Reshaping a nanobody against a viral sulfhydryl oxidase

A lysine, long and positively charged, juts from a helix of the sulfhydryl oxidase from Klosneuvirinae, our target, beside a patch of leucines and aromatic rings. The binder is a 125-residue nanobody. All structures and outcomes here are computed, so real binding may differ.

Target sequence: MRPEVWGPHAWIFLHSITMNYPDKPSNQDKKEMKDFFSSLKYVLPCDKCSKNLQKHMIKYPLTDNVLSSRDSLIRWLIDIHNEVNRDNNKPIYSYSTAKNKLENLYK

Starting binder: QVQLVESGGGSVQAGGSLRLSCAASGKLDFFDVLGWFRQAPGKEREGVAALLPFFGGTYYADSVKGRFTVSLDNAKNTVYLQMNSLKPEDTALYYCAAGDLTGLKFLDPNGYYYWGQGTQVTVSA

Folding the sequences together gives this model.
């Protein structure tokens, strides 16, 4: 299925999920978030997109440190998003710039 | 300060096509949202299309959906508006704009703080 149809909406959705993650997550919060992203990389409606997400998650693994706070999870997904944008010749952003753009969505 | 300069306007017969370009003195991907607006004589300025450089989303007024396409060429630092199947009611002064994203009102002029001077599009019946 064409990524240009679903991709931008998926990014807004996925980033919103990370912004809602608890600042001090419980063990259950960490498990649920890990299970979600671990499955997501196999189910994207584009085989190339799924394989690319798997590749980027090897470079930026979803570790216990990443899952330890909201801020570290937001940073992790921004790193993943920047790698996907780099592959597609789209703009990439520093953490602080990207986080500000995400916060502006909900102002 | 960033300067925006539109080009590609002109006169065309109904059913025709035009491509508007907007060049900038500063990097366009710095902005949260890039937009095209238009104003016809005796009417209020209205949003036509918007693009989000980071998220990659595009948004269109209902009156232009399926006919107009907004795009960003980051290498050329230029935003485009491809206008197809033009109608006389598309006749207007077209503005390029850049701003910060506030909520999900991408076609609201109040979110935009840099504006070009506009380029005239005239569509004959």

Numbering runs sequentially along each chain, without an antibody scheme. Every swap is in the binder and is made on the template, meaning the best design so far. At the start, binder D32 in CDR1 forms a salt bridge with that lysine, target K101, while binder F54 and F55 in CDR2 lie against the neighboring patch.

1. The D32N, G56Y, T102Q variant's predicted affinity decreases. D32N removes the charge from a side chain that pairs with target K101 and hydrogen-bonds to target N104. The other swaps enlarge lightly touching residues in CDR2 and CDR3. The variant cannot be placed reliably, so its new contacts are unknown.

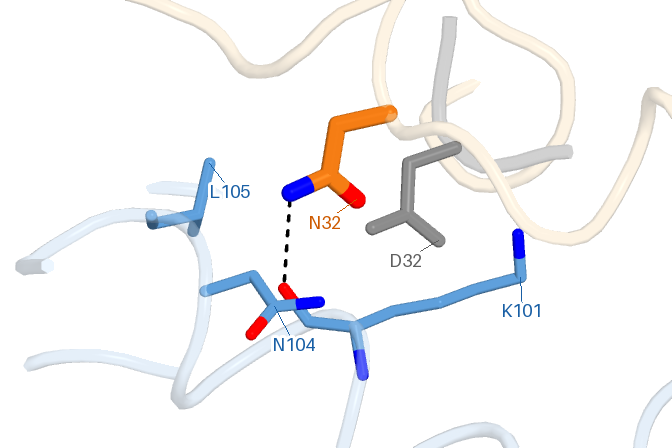
D32N near target K101, N104 and L105, with the old side chain gray, the new one orange and target residues blue. Dashes in these pictures mark polar contacts in a single prediction; the description keeps to bonds found in a majority of the models.

2. F55Y with T102L is predicted to disfavor binding. Binder F55 rests on target I12, L102 and L105, and tyrosine adds a hydroxyl to that ring. Leucine makes the edge of CDR3 greasier. With no dependable pose, neither swap can be singled out.

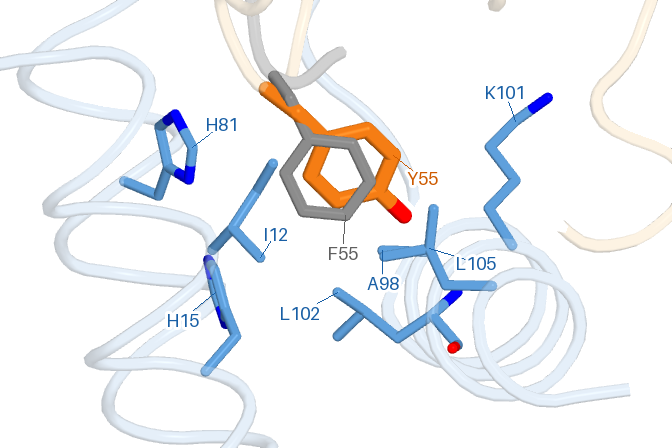
F55Y among target I12, H15, H81, L102 and L105.

3. Carrying F55K and L104I, the modelled complex appears less stable than the template's, and its arrangement is uncertain. Binder L104 in CDR3 only grazes target L105. The likelier problem is F55K, which brings a charge to a hydrophobic patch.

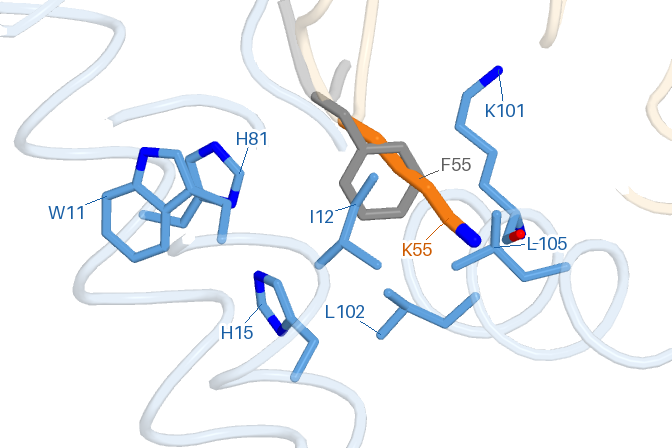
F55K, overlaid on the earlier pose, near target W11, I12, L102 and L105.

4. D29S, D100K and L101N yield a binder predicted to grip more firmly. Binder S29 keeps the aspartate's contacts with target P91 and Y93 and adds a backbone hydrogen bond to target K101. In CDR3, K100 now brushes target N104, while N101 sits more loosely on target L105 than leucine did. Framework N74 gains contact with target P91. The swaps share the credit, and this becomes the template.

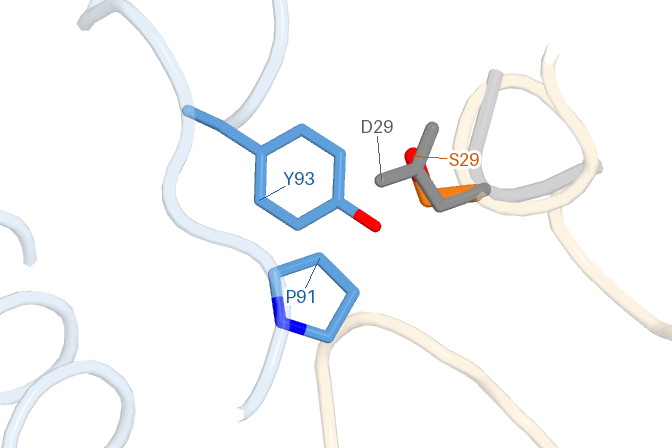
D29S beside target P91 and Y93.

5. S29D with T102P weakens predicted binding. The restored aspartate lies against target Y93 and keeps the backbone bond to target K101, but loses the bond to Y93 and the contact with P91. Proline gives up threonine's light touch on target N104 and K107. Either loss could matter.

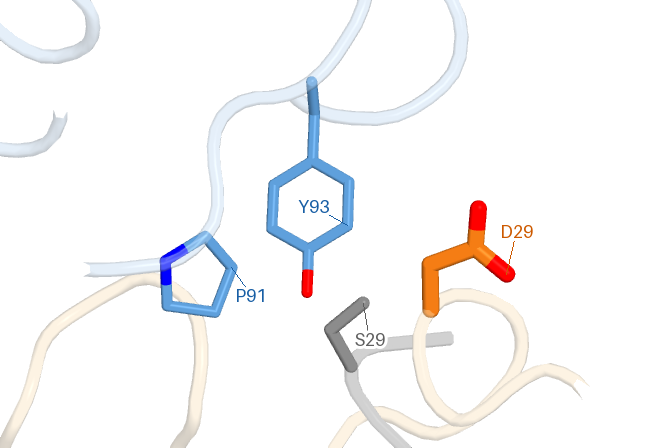
S29D beside target P91 and Y93.

6. The F30R, Y59V, N101D variant's predicted affinity falls sharply, leaving no trustworthy pose. Binder F30 bonds to target K101 through its backbone, and arginine may bring unwelcome positive charge near that lysine. Y59V removes a ring skimming target H9 and I12, and N101D puts a charge near target L105.

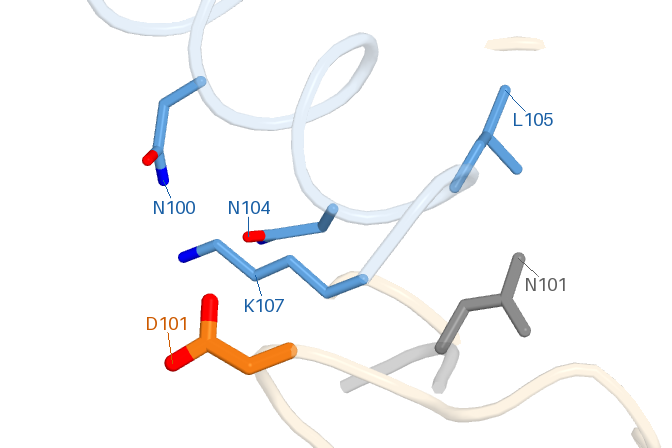
N101D, overlaid on the earlier pose, near target N100, N104, L105 and K107.

7. Together, S29R, D32S and F54D strongly disfavor binding in the prediction, and the pose is unresolved. The swaps add positive charge near target K101, remove its salt-bridge partner, and replace the ring nestled against target H81, Y93 and A98 with a small acid. Each could plausibly do harm.

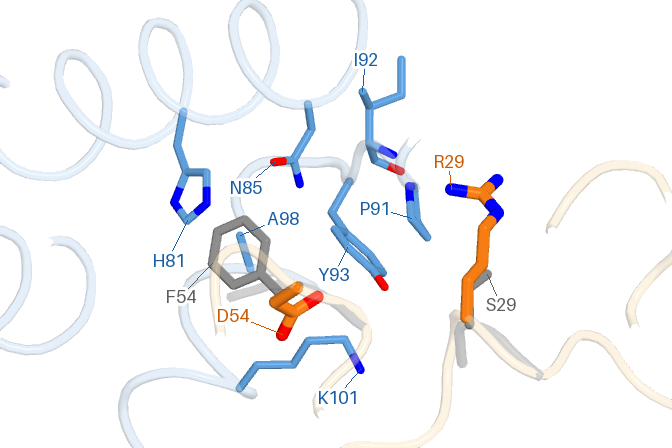
F54D and S29R, overlaid on the earlier pose, near target H81, P91, Y93 and K101.

8. Carrying P53I and G56M, the modelled complex appears far less stable and cannot be positioned with confidence. The original residues only skim the target, P53 at N85, P91 and Y93, and G56 at P8 and K90. Proline and glycine have unusual backbone preferences, so they may shape the CDR2 turn that presents the two rings.

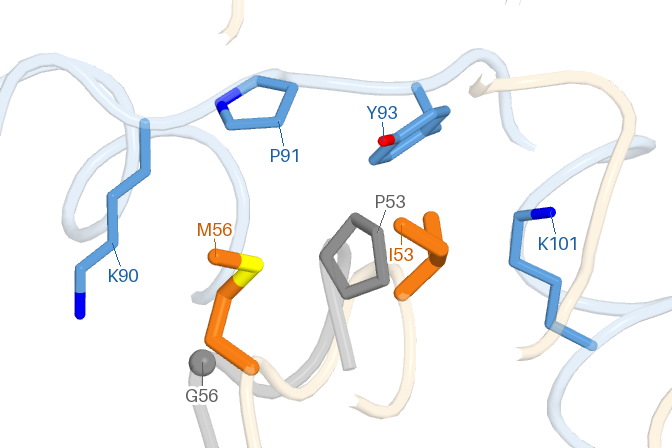
P53I and G56M near target K90, P91 and Y93.

9. F31I and F55Y yield a binder expected to hold more tightly. Binder I31 retains the backbone bond to target K101. Y55 keeps target I12, L102 and L105 and also reaches P8 and H81. CDR1 shifts: S29 leaves target P91 to rest on Y93, and S29 and F30 each lose a backbone bond. The tyrosine's wider reach may help, though it lost in variant 2 with a different partner and template. Both swaps carry forward.

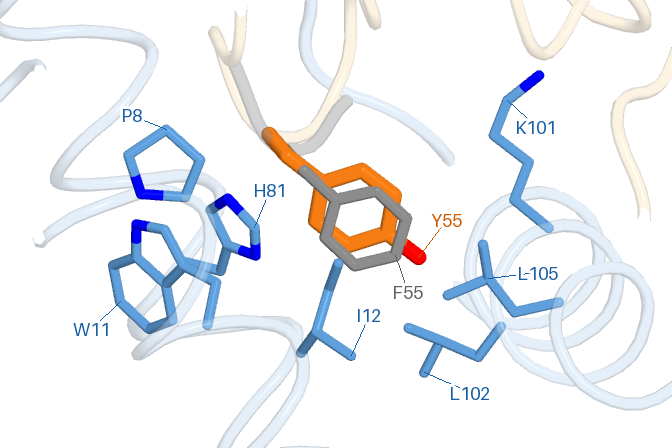
F55Y among target P8, I12, H81, L102 and L105.

10. The consequence of F54L, G56R and K100L is much weaker predicted binding, with no credible pose. Leucine is hydrophobic but lacks the flat face that binder F54 lays against target H81, Y93 and A98. Arginine replaces the flexible glycine near target K90, while K100L alters only a glancing contact.

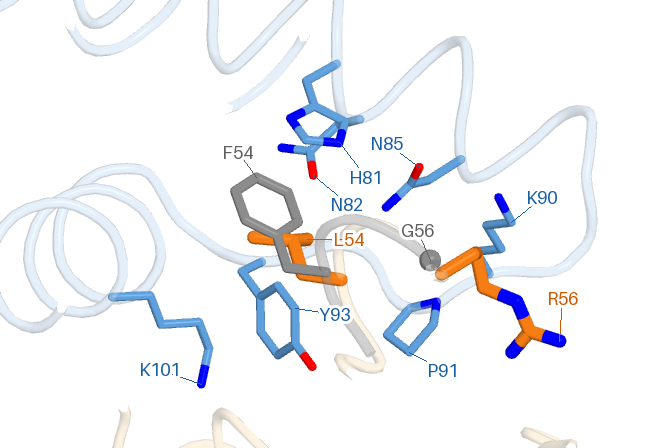
F54L and G56R, overlaid on the earlier pose, near target H81, N85, K90 and Y93.

11. The S29W, D32E variant's computed affinity drops steeply, and its placement is doubtful. Tryptophan may crowd the spot where serine meets target Y93. Glutamate keeps the charge, but its extra carbon could misalign the contacts with target K101 and N104.

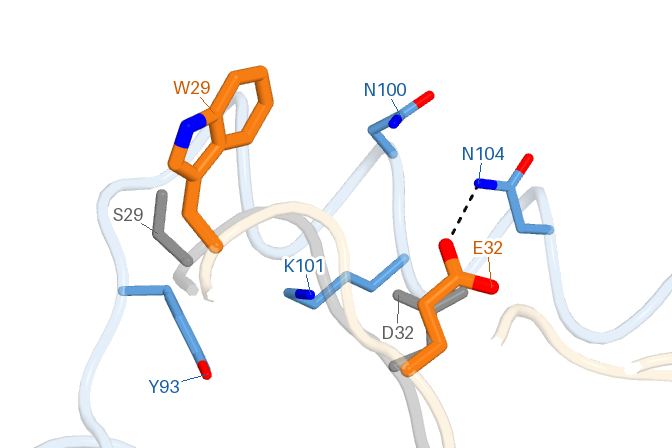
D32E and S29W near target Y93, N100, K101 and N104.

12. D32E, F54M and G56N are predicted to work strongly against binding. Glutamate again lengthens the acid facing target K101, methionine replaces a rigid ring with a flexible chain, and the CDR2 glycine is lost. No reliable pose emerges to separate these effects.

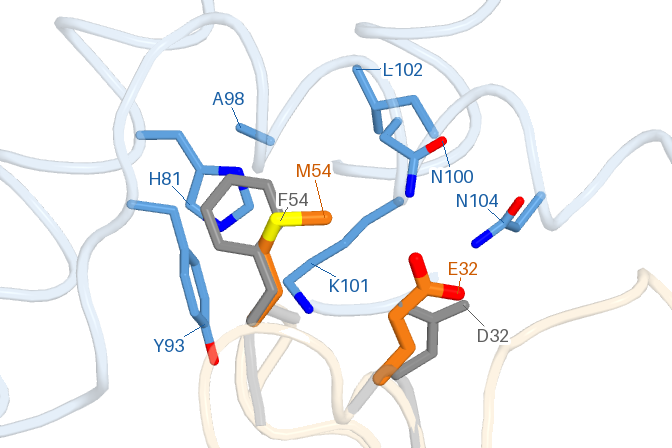
F54M and D32E, overlaid on the earlier pose, near target H81, Y93, K101 and N104.

13. Carrying D32N, T102P and P109A, the modelled complex appears more stable. Binder N32 gives up the salt bridge and the bond to target N104, instead hydrogen-bonding to the backbone of target K101 and nestling against K101 and L105. Binder L28 gains a backbone bond to that lysine, F30 meets target N104, and N74 bonds to target Y93, though S29 and L72 each lose a contact. In CDR3, P102 trades target K107 for a graze of L105, and A109 makes no lasting contact. D32N and T102P each lost in earlier combinations, so context seems to matter. This is the new template.

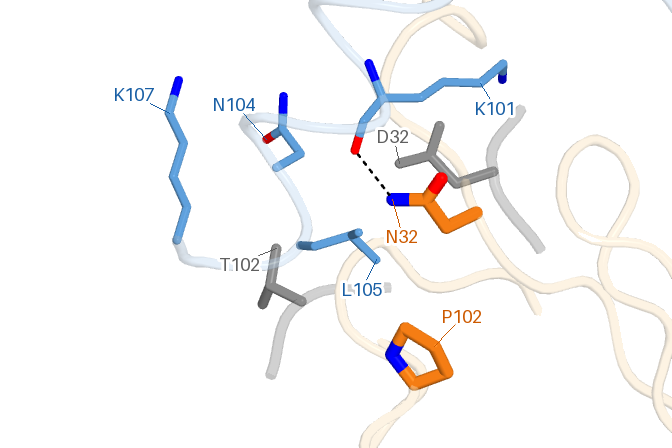
D32N and T102P near target K101, N104, L105 and K107.

14. F30H, N32V and G56Y yield a binder predicted to grip far less firmly, in no definite pose. Valine cannot make asparagine's side-chain bond to the target K101 backbone. Histidine makes the ring on target N104 more polar, and tyrosine may crowd the CDR2 turn.

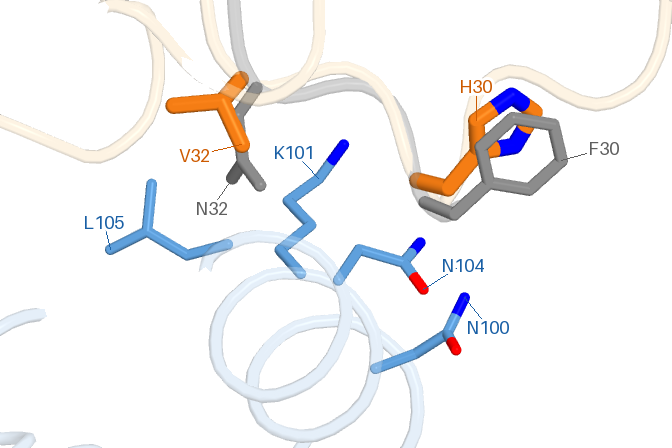
N32V and F30H near target N100, K101, N104 and L105.

15. S29D with Y113K strengthens predicted binding. Binder D29 exchanges serine's hydrogen bonds to target N100 and K101 for contact with target T97. Y55 gains target W11, while N74 loses its bond to target Y93. Binder position 113 has no steady contact before or after. The contacts do not clearly explain the gain, especially as S29D lost in variant 5. Both swaps join the template.

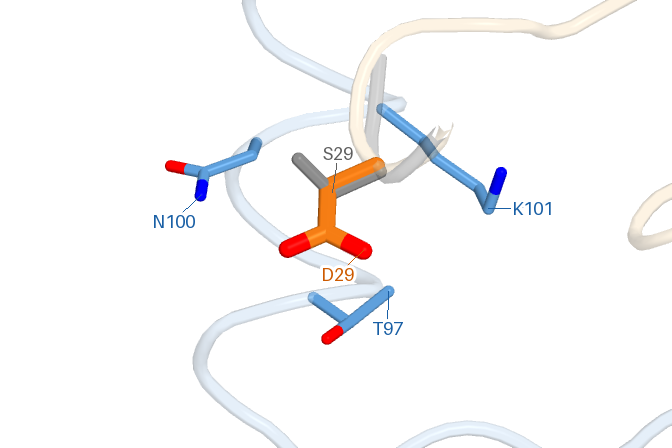
S29D near target T97, N100 and K101.

16. The N32Y, F54I, Y59I variant's expected affinity decreases greatly, and no convincing pose is found. Tyrosine may be too large for asparagine's niche between target K101 and L105. The isoleucines replace one ring seated on target H81, Y93 and A98 and another brushing target P8 and H9.

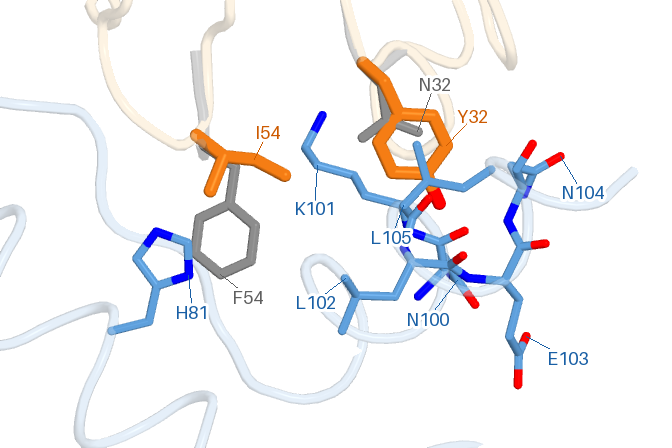
F54I and N32Y, overlaid on the earlier pose, near target H81, K101, N104 and L105.

The best design is variant 15, predicted to bind far better than the start, with a confidently modelled interface. It carries F31I, D32N, F55Y, D100K, L101N, T102P, P109A and Y113K, while position 29 is aspartate again.

Final binder: QVQLVESGGGSVQAGGSLRLSCAASGKLDFINVLGWFRQAPGKEREGVAALLPFYGGTYYADSVKGRFTVSLDNAKNTVYLQMNSLKPEDTALYYCAAGKNPGLKFLDANGYKYWGQGTQVTVSA

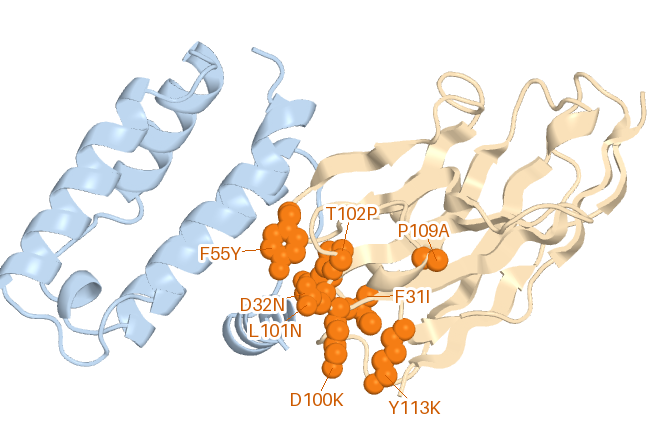
The final complex, with the target pale blue, the binder pale orange and side chains that differ from the start as orange spheres.

The predictions favor a CDR1 that wraps target K101 in hydrogen bonds, using the backbone of binder L28 and I31 and a compact polar side chain at 32. Asparagine serves there, so a salt bridge appears optional. Binder position 29 accepts a small serine or aspartate, depending on context. In CDR2, the favored pair is aromatic: F54 against target H81, Y93 and A98, and Y55 across target P8, W11, I12, L102 and L105. CDR3 supports the rim, with binder K100 on target N104, N101 bonding to the backbone of target L105 and K107, and F106 on target H9.

The predictions discourage replacing binder F54, P53 or G56, putting lysine at 55, adding bulk at 29, or placing a longer or nonpolar side chain at 32. Every swap was tested in combination, so these are patterns across variants, and no single swap's effect is isolated.